Mutating a nanobody against a MarR family regulator

The target was a MarR family transcriptional regulator from Methanomicrobiales.

Target sequence: MREEDLDWAVYHRIPKTDGITVEGLVAATGFEPGAVTASLERLEHHLLVRRSGKTVRLLSIQESLIECQCRHTREDLPFVIENGVIRATRREE

Starting nanobody, numbered sequentially along the chain: QVQLQESGGGLVQPGGSLRLSCAASGFSMFYYAMSWVRQAPGEGREWVSYINMMGDEIYYADSVKGRFTIARDNVKNTLYLLMDSLKSDDTAVYYCARGRIPHAPIQNLRLLDVWGQGTQVTVSS

Co-folded model of the target and the binder:
Amino acid sequence: MREEDLDWAVYHRIPKTDGITVEGLVAATGFEPGAVTASLERLEHHLLVRRSGKTVRLLSIQESLIECQCRHTREDLPFVIENGVIRATRREE
Amino acid sequence: QVQLQESGGGLVQPGGSLRLSCAASGFSMFYYAMSWVRQAPGEGREWVSYINMMGDEIYYADSVKGRFTIARDNVKNTLYLLMDSLKSDDTAVYYCARGRIPHAPIQNLRLLDVWGQGTQVTVSS
Repeated sequence: MREEDLDWAVYHRIPKTDGITVEGLVAATGFEPGAVTASLERLEHHLLVRRSGKTVRLLSIQESLIECQCRHTREDLPFVIENGVIRATRREE
Repeated sequence: QVQLQESGGGLVQPGGSLRLSCAASGFSMFYYAMSWVRQAPGEGREWVSYINMMGDEIYYADSVKGRFTIARDNVKNTLYLLMDSLKSDDTAVYYCARGRIPHAPIQNLRLLDVWGQGTQVTVSS
């Protein structure tokens, strides 16, 4: 099984709202715990999920943009978040 | 290391069709949203189409809607642009680009972090 196929299966078992425990994902997917943990690390690296202790949840579009901004501490980010609205920054030509 | 390479451009008559391909190497395209962008001679870059990581959100610029189809094949690590009913206004260098955010449908070109070298499409009689 390719890592991408594994990650797709894991991702679709994560609820959009309250999250799920890592143990719950192992039970729901039937994959080995180490494989699930490695999958979650890849998904988190790619801004698709957030891990908090033993719990995992999906990132929303807004949360993904905020996390991208936090990882890039420079003013060259192409977006800002203002009053909960995602807005592209102006670029000089 | 991380590269996008476009192919499939060429000379075609108005009303013709072309299929552009974009091969990704050094990374898995699966984790990324992808876009096509074009640049006509003497013009700025124009966003053409977007497809999210899951392939379930697809957008087109109004100028190409109904004529162009974006598709992705994550097994082959390849992005496609199927262009039908080509017009002279479609003449441009076409670029494939990787999005910074996997599911954000923002059409801002600054959200594209990896670019290909481009493939020329020329539509003339």

Every structure and effect described here came from a computer prediction of the complex, and none was measured.

1. The first variant was Tyr31Asn+Ala104Val. In CDR1, Tyr31 hydrogen-bonded to target Asp7 and lay against it and His46, while Ala104 had no steady contact. Predicted affinity fell. The model could not place the variant with confidence, possibly because asparagine lacks the ring and reach of tyrosine. The starting nanobody remained the working design.

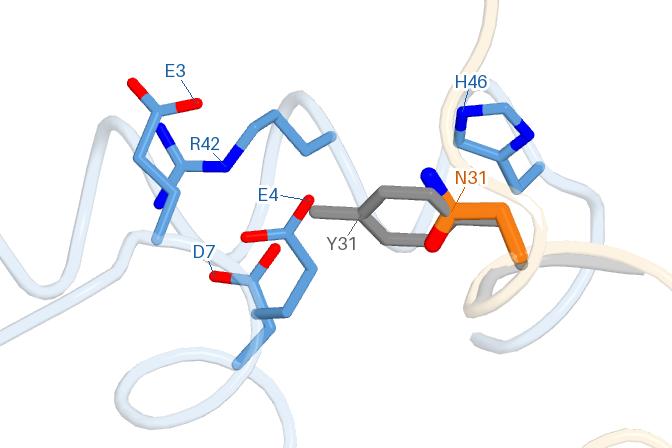
Tyr31Asn is overlaid on the earlier pose near target Asp7 and His46, with the old side chain gray, the new one orange and target residues blue. The close-ups each come from a single predicted structure, whose polar contacts are dashed; the text counts only contacts that most of the models share.

2. Ile106Leu+Arg110Ala changed CDR3, where Ile106 had no regular partner and Arg110 touched target Pro78 and Arg91. Predicted affinity rose, and this became the working design. Ala110 kept the Pro78 contact and Leu106 stayed unengaged. Binder Arg100 replaced Leu111 against target Pro78, while binder Phe30 and Pro105 reached target Asp7 and Ile61, respectively. Removing a positive charge beside target Arg91 plausibly relieved repulsion, though neither mutation was tested alone.

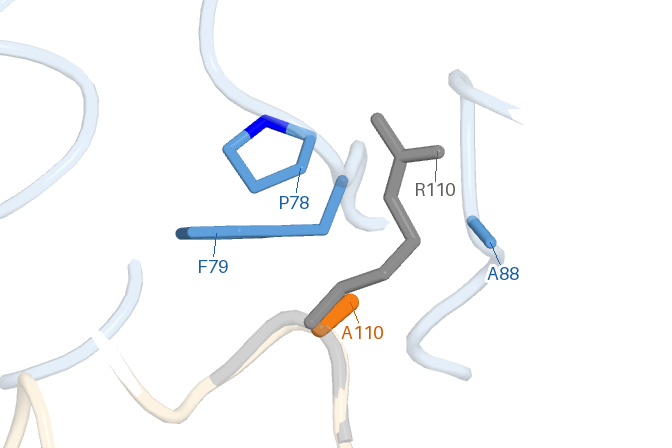
Arg110Ala is shown near target Pro78, Phe79 and Ala88, with the old binder overlaid on the new pose.

3. Next came Arg100Asp+Ile101Val. Arg100 rested on target Pro78 and Phe79, and Ile101 on Ser64, Leu65 and Cys68 of a target helix. The variant was predicted to bind much more weakly. No reliable pose emerged. Exchanging a long, positive side chain for a short acid was chemically more drastic than losing a methyl group, making Asp100 the likelier cause.

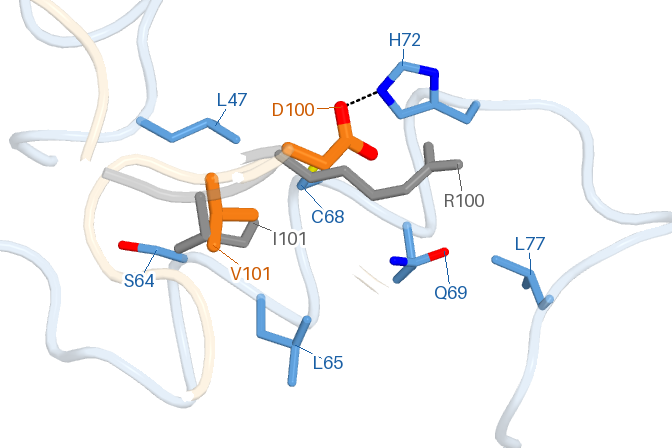
Arg100Asp+Ile101Val is shown with target Ser64, Leu65, Cys68 and His72.

4. Gly55Leu+Ile101Val+His103Arg combined a mutation at Gly55, uninvolved in CDR2, with two in CDR3. Ile101 touched target Ser64, Leu65 and Cys68, and His103 touched target Ile61. Predicted affinity increased greatly, and all three mutations were carried forward. Val101 and Arg103 kept those partners, Leu55 grazed target Tyr11 and His12, and the contacts recently gained by binder Phe30 and Pro105 disappeared. These changes did not explain so large a gain, but valine was evidently acceptable at position 101.

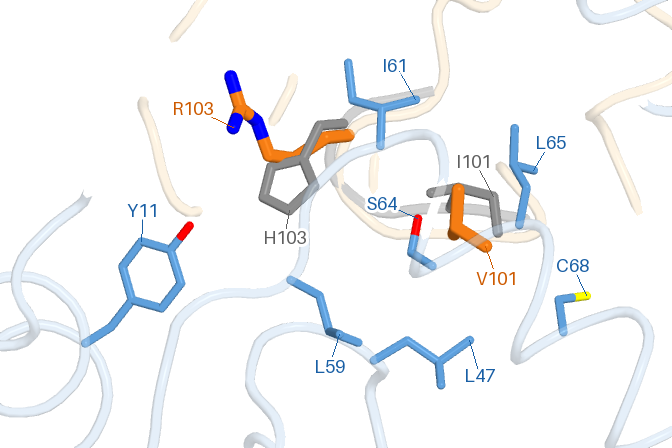
Ile101Val+His103Arg is shown with target Ile61, Ser64, Leu65 and Cys68.

5. In Tyr31Leu+Val101Glu+Ala110Leu, the outgoing tyrosine contacted target Glu4, Asp7 and His46, the valine sat on target Ser64, Leu65 and Cys68, and the alanine skimmed target Pro78, Phe79 and Ala88. By the model, this variant was far less likely to bind. Its placement was uncertain. Leucine cannot supply tyrosine's hydrogen bond, and glutamate would bring charge to a largely nonpolar patch, so either could have contributed.

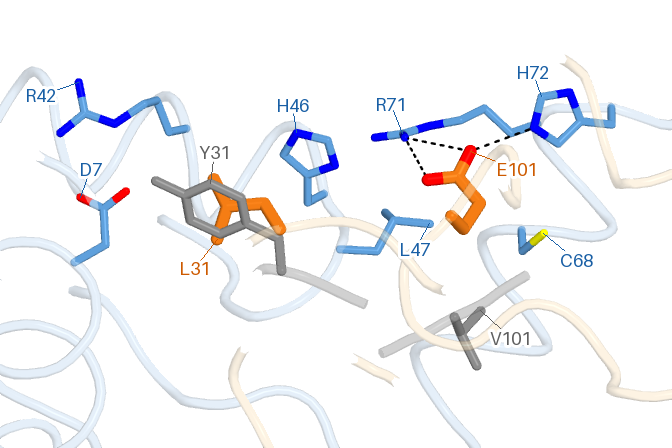
Tyr31Leu+Val101Glu appears with target Asp7, His46, Leu47 and Cys68.

6. Phe30Leu+Met54Phe replaced Phe30, which lay on target Glu4 and Trp8, and Met54, which sat among target Trp8, Tyr11, His12 and Leu48. Predicted affinity fell sharply. Leu30 no longer reached Trp8, while Phe54 added target Asp7 and Leu43 but lost His12. Losing aromatic packing against the tryptophan may have been costly, as may fitting a rigid ring where flexible methionine had been.

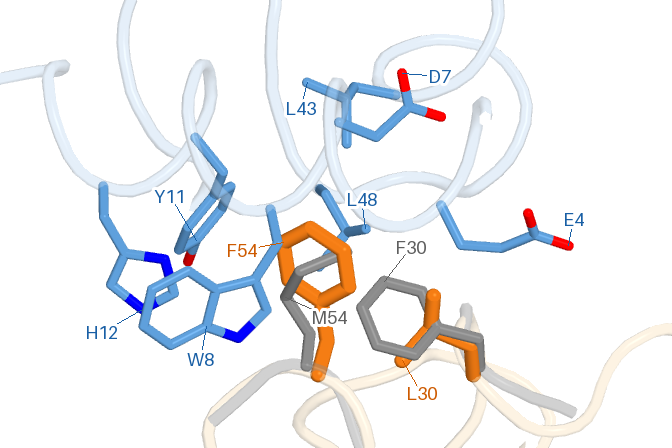
Phe30Leu+Met54Phe appears with target Glu4, Trp8, Tyr11 and Leu48.

7. Met54Tyr+Leu55Val+Leu109Arg followed. Met54 touched target Trp8, Tyr11, His12 and Leu48, Leu55 brushed Tyr11 and His12, and binder Leu109 had no steady partner. The variant was predicted to bind more weakly. Tyr54 gained target Leu43 and a backbone hydrogen bond to His12, Val55 brushed only Tyr11, and Arg109 stayed unengaged. The contacts offered no clear explanation.

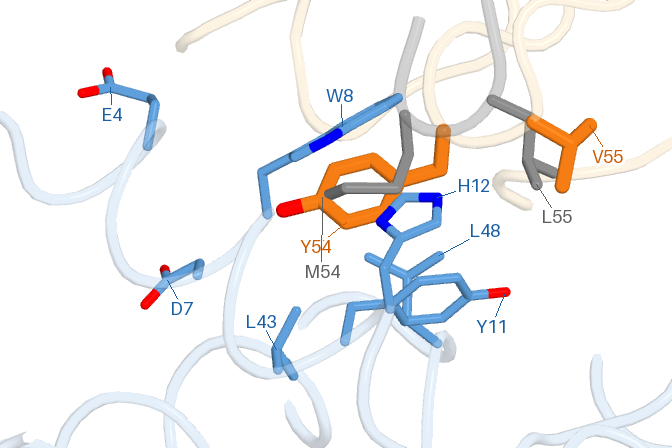
Met54Tyr+Leu55Val is drawn beside target Trp8, Tyr11, His12 and Leu43.

8. Met54Phe+Gly99Ser+Pro102Ala+Arg103Gly altered the methionine beside target Trp8 and Tyr11 along with CDR3. There, Pro102 touched target Leu47 and Leu48, Arg103 touched target Ile61, and Gly99 had no consistent contact. Predicted affinity decreased. Phe54 added target Asp7 and Leu43, but Ala102 lost Leu47, Gly103 scarcely reached Ile61, and Ser99 found no partner. Thinner CDR3 packing was one plausible cause.

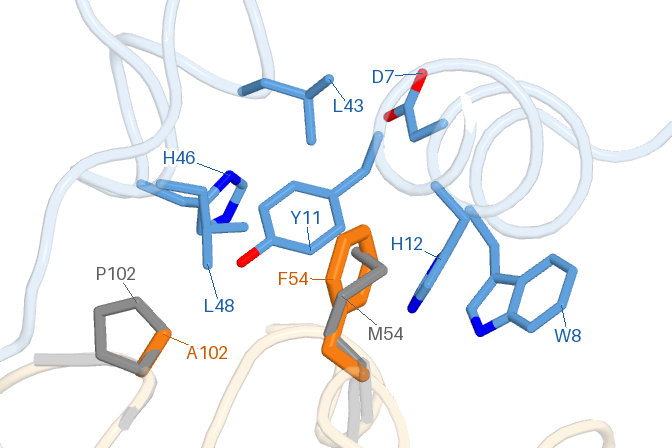
Met54Phe+Pro102Ala is drawn beside target Trp8, Tyr11, His46 and Leu48.

9. Met54Leu+Arg100Gln exchanged the methionine that contacted target Trp8, Tyr11, His12 and Leu48, and the arginine on target Pro78 and Phe79. The model rated this variant less likely to bind. Leu54 kept similar neighbours, with a backbone hydrogen bond to His12, while Gln100 left Pro78 and Phe79 to hydrogen-bond with target His72. The new bonds may not have repaid the lost packing in this setting.

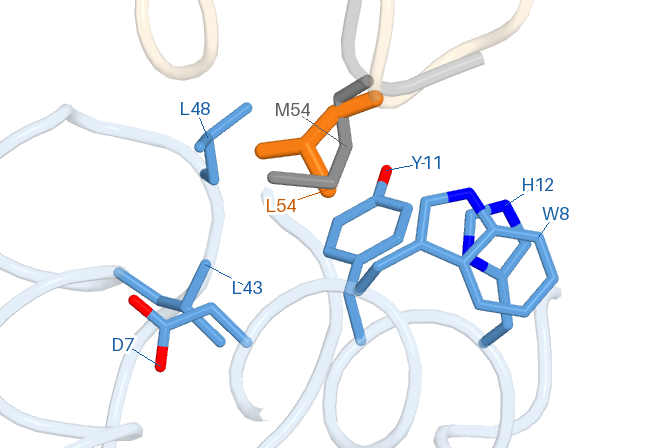
Met54Leu is shown among target Trp8, Tyr11, His12 and Leu48.

10. Met54Phe+Arg100Leu+Val101Ile+Arg103His included two reversions to starting residues. Met54 lay by target Trp8 and Tyr11, Arg100 by target Pro78 and Phe79, Val101 by target Ser64, Leu65 and Cys68, and Arg103 by target Ile61. Predicted affinity fell. The reverted positions kept their partners, Leu100 moved to Cys68, and Phe54 again added target Asp7 and Leu43. Every variant with Phe54 had lost ground, suggesting a poor fit, although other mutations always accompanied it.

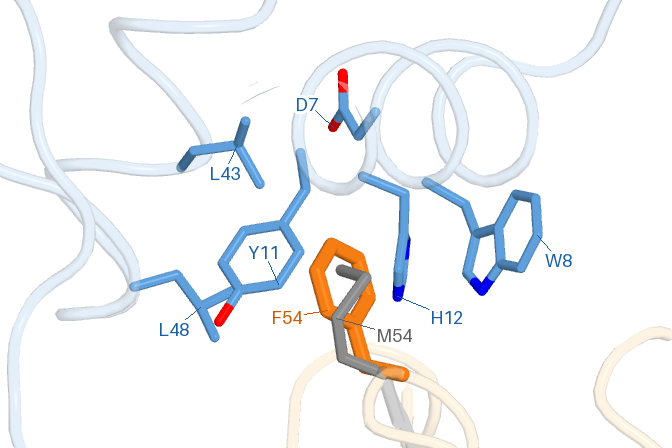
Met54Phe is shown among target Asp7, Trp8, Tyr11 and Leu43.

11. Met54Leu+Arg100Gln+Val101Thr+Leu109Phe extended variant 9 by two mutations. Met54 touched target Trp8, Tyr11, His12 and Leu48; Arg100 touched target Pro78 and Phe79; Val101 touched target Ser64, Leu65 and Cys68; and Leu109 had no steady contact. This variant was predicted to bind more tightly and became the working design. Leu54 settled against target Asp7, Tyr11, Leu43 and Leu48, its backbone hydrogen-bonded to His12. Binder Leu55 reached Leu48, and binder Asp56 hydrogen-bonded to Trp8. Gln100 lay on Cys68, Thr101 kept valine's partners, and Phe109 stayed unengaged. The contrast with variant 9 implicated Val101Thr, Leu109Phe or both, perhaps acting indirectly, since their own contacts were unchanged.

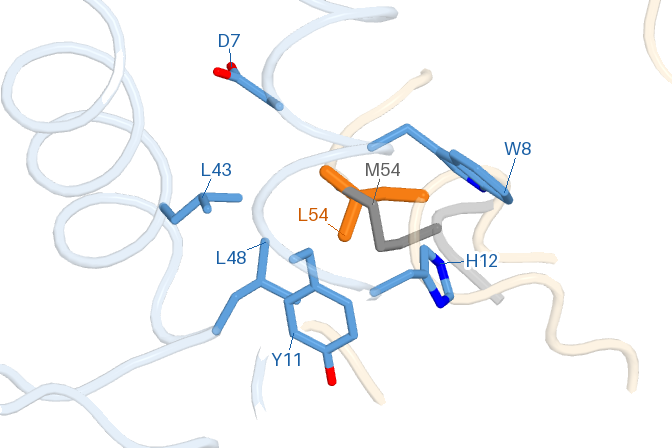
Met54Leu appears among target Asp7, Tyr11, Leu43 and Leu48.

12. Tyr31Asn+Leu55Val shortened Tyr31, which met target Glu4, Asp7 and His46, and Leu55, which lay on target Tyr11 and Leu48. Predicted affinity decreased steeply. The model found no dependable pose. As in variant 1, losing tyrosine's ring and hydrogen bond was a likely factor, though valine's shorter reach could also have mattered.

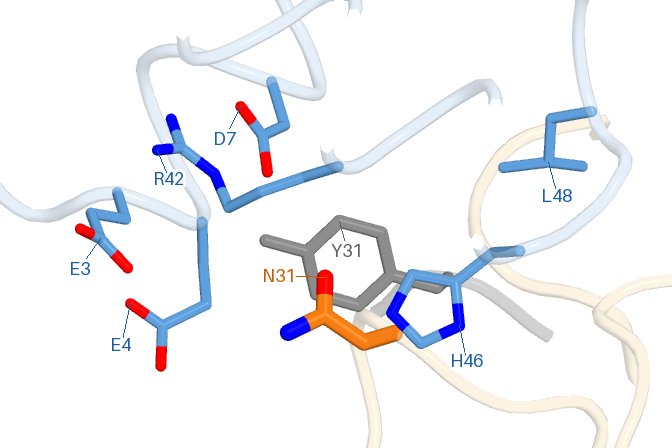
Tyr31Asn appears beside target Glu4, Asp7 and His46.

13. Leu54Asn+Leu111Phe replaced Leu54, nestled against target Asp7, Tyr11, Leu43 and Leu48, and Leu111, which lightly touched target Leu65 and Cys68. Binding was predicted to be much weaker. Phe111 rested on Leu65, but Asn54 only skimmed target Trp8, Tyr11 and His12, and binder Tyr32, Leu55 and Asp56 lost contacts. A small polar amide probably suited this mostly hydrophobic site poorly.

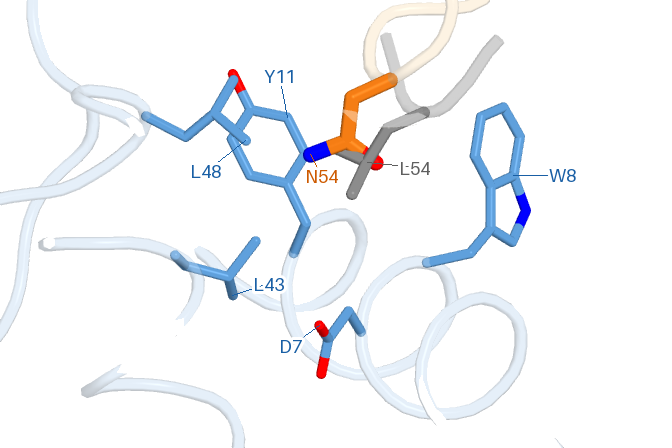
Leu54Asn is drawn with target Trp8, Tyr11, Leu43 and Leu48.

14. The next variant was Leu54Met+Glu57Thr+Pro102Ala+Leu106Arg. Leu54 contacted target Asp7, Tyr11, Leu43 and Leu48, and Pro102 contacted target Leu47 and Leu48; the other two positions had no regular partners. Predicted affinity fell a long way. Met54 traded Leu43 for target Trp8, Ala102 lost Leu47, and binder Leu55 lost Leu48. Because methionine had served in earlier working designs, the missing proline was a reasonable suspect, but its effect was not isolated.

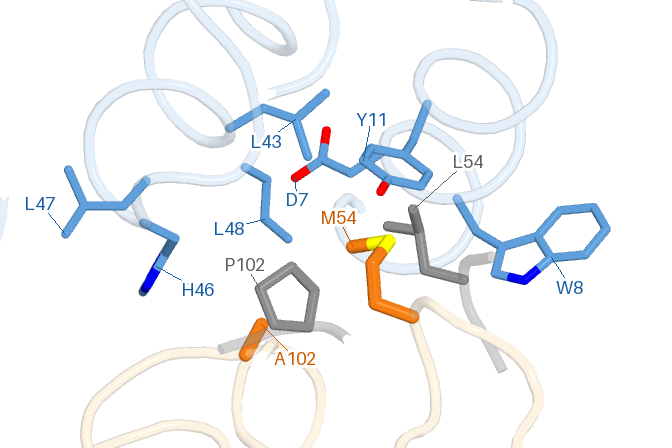
Leu54Met+Pro102Ala is drawn with target Trp8, Leu43, Leu47 and Leu48.

15. Pro102Leu+Leu106Tyr changed the proline on target Leu47 and Leu48, together with the unengaged Leu106. According to the model, the variant was far less likely to bind. Leu102 retained only Leu48, Tyr106 found no partner, and binder Leu55 slipped off Leu48. Both smaller and larger replacements had now lost Leu47, suggesting that proline's shape and backbone restraint mattered more than hydrophobicity alone.

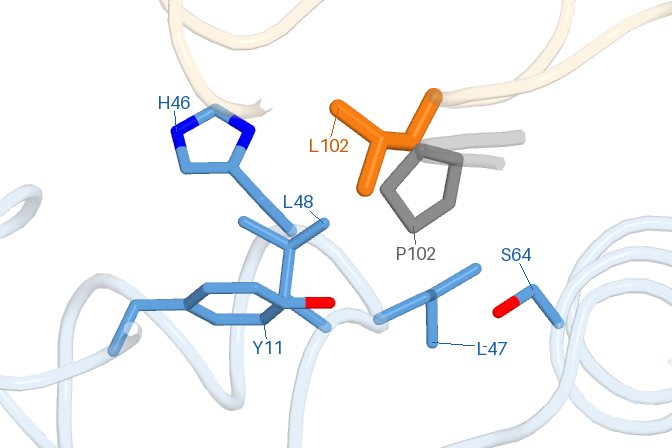
Pro102Leu is shown beside target His46, Leu47 and Leu48.

16. Ser28Arg+Leu54Tyr replaced the CDR1 serine that hydrogen-bonded to target Glu4 and the leucine on target Asp7, Tyr11, Leu43 and Leu48. There was a large decrease in predicted affinity. Arg28 formed a salt bridge with Glu4, but Tyr54 lost Asp7, Leu43 and the backbone bond to target His12, and binder Leu55 and Asp56 lost contacts too. The bulky ring may have unsettled CDR2 by more than a salt bridge could offset.

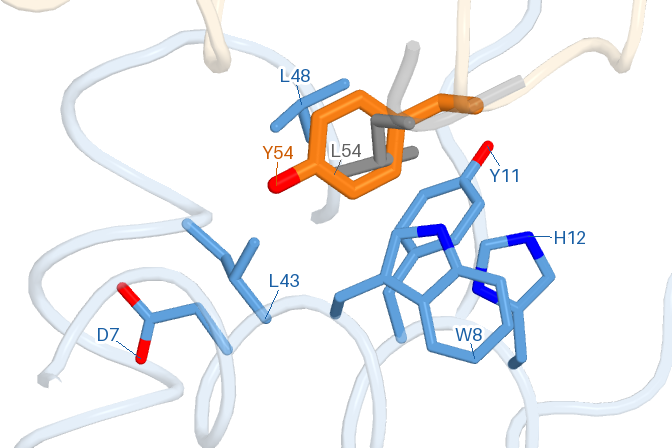
Leu54Tyr is shown near target Trp8, Tyr11 and Leu48, with the old binder overlaid on the new pose.

17. In Leu54Lys+Pro105Tyr, the outgoing leucine sat by target Tyr11, Leu43 and Leu48, and the proline lay on target Leu65. The variant was predicted to bind far more weakly. It could not be positioned reliably. Burying lysine's charge among nonpolar residues would probably be costly, and removing a proline might also have reshaped CDR3.

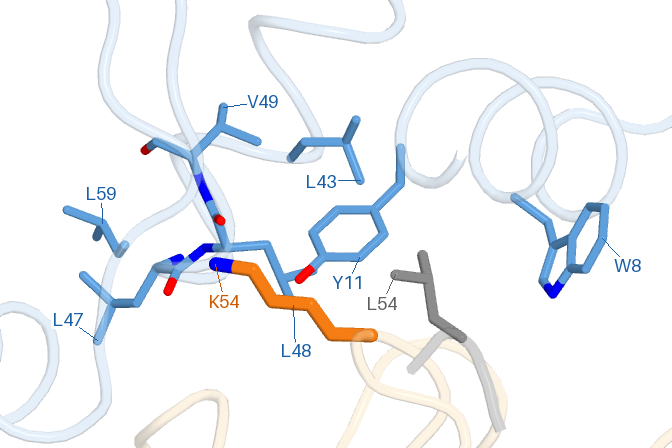
Leu54Lys is overlaid on the earlier pose near target Tyr11, Leu43 and Leu48.

18. Tyr31Asn+Leu54Val+Leu55Ser+Asp56Met spanned CDR1 and CDR2. Tyr31 hydrogen-bonded to target Asp7, both leucines touched target Tyr11 and Leu48, and Asp56 hydrogen-bonded to target Trp8. Predicted affinity fell heavily. With no trustworthy pose, the cause could not be assigned, though the mutations removed both hydrogen-bonding groups and hydrophobic bulk from contact positions.

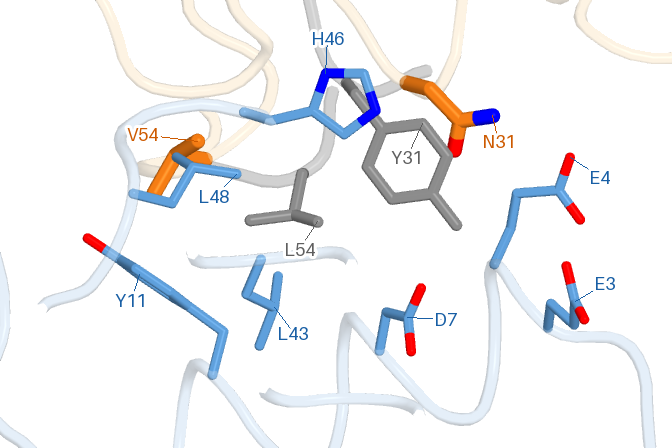
Tyr31Asn+Leu54Val is overlaid on the earlier pose near target Asp7, Tyr11, His46 and Leu48.

19. Leu54Pro+Leu106Ile changed the leucine against target Asp7, Tyr11, Leu43 and Leu48, and another with no steady contact. The model predicted much weaker binding. Pro54 kept the backbone bond to target His12 but lost Asp7 and Leu43, while Ile106 remained unengaged. Binder Tyr31, Leu55 and Asp56 also lost contacts, although Asn74 and Gln100 gained some. Proline was probably too compact, or too restrictive for this loop.

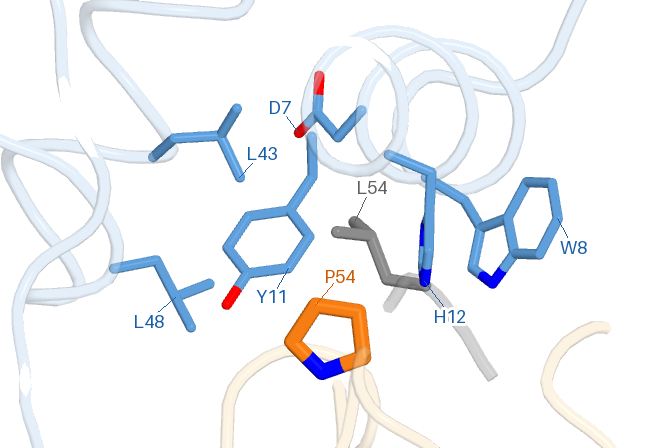
Leu54Pro is shown among target Asp7, Tyr11, His12 and Leu48.

The best design overall was variant 11, predicted to bind far more tightly than the starting nanobody. Relative to the start, it carried Met54Leu+Gly55Leu+Arg100Gln+Ile101Thr+His103Arg+Ile106Leu+Leu109Phe+Arg110Ala.

Final sequence: QVQLQESGGGLVQPGGSLRLSCAASGFSMFYYAMSWVRQAPGEGREWVSYINMLLDEIYYADSVKGRFTIARDNVKNTLYLLMDSLKSDDTAVYYCARGQTPRAPLQNFALLDVWGQGTQVTVSS

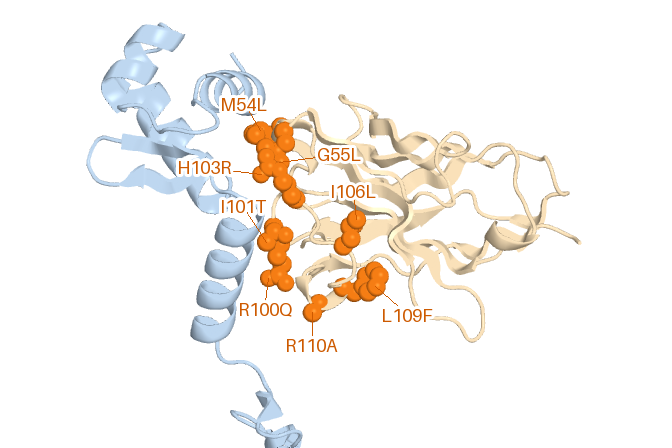
The final complex is shown with the target pale blue, the binder pale orange and side chains that differ from the start as orange spheres.

The predictions favored an interface shared by all three binder loops. In CDR1, they favored keeping aromatic side chains: Phe30 against target Trp8, and Tyr31 against target His46 with a hydrogen bond to Asp7. Binder Ser28 and Tyr32 added contacts with target Glu4 and His46. In CDR2, the preferred combination placed leucines at 54 and 55 against target Tyr11 and Leu48, with binder Asp56 hydrogen-bonded to target Trp8.

In CDR3, the predictions favored an uncharged, beta-branched residue at 101 against target Ser64, Leu65 and Cys68, proline at 102 against target Leu47 and Leu48, and a side chain at 103 long enough to reach target Ile61. Binder Gln100 and Pro105 rested on target Cys68 and Leu65, and alanine at 110 avoided placing a positive charge near target Arg91.

The predictions argued against acids at binder positions 100 and 101, against aromatic, polar or charged residues or proline at 54, and against replacing binder Phe30, Tyr31 or Pro102. Because every variant combined mutations, these preferences remained inferences, and they depended on context: Met54Leu+Arg100Gln lowered predicted affinity as a pair, yet belonged to the best design.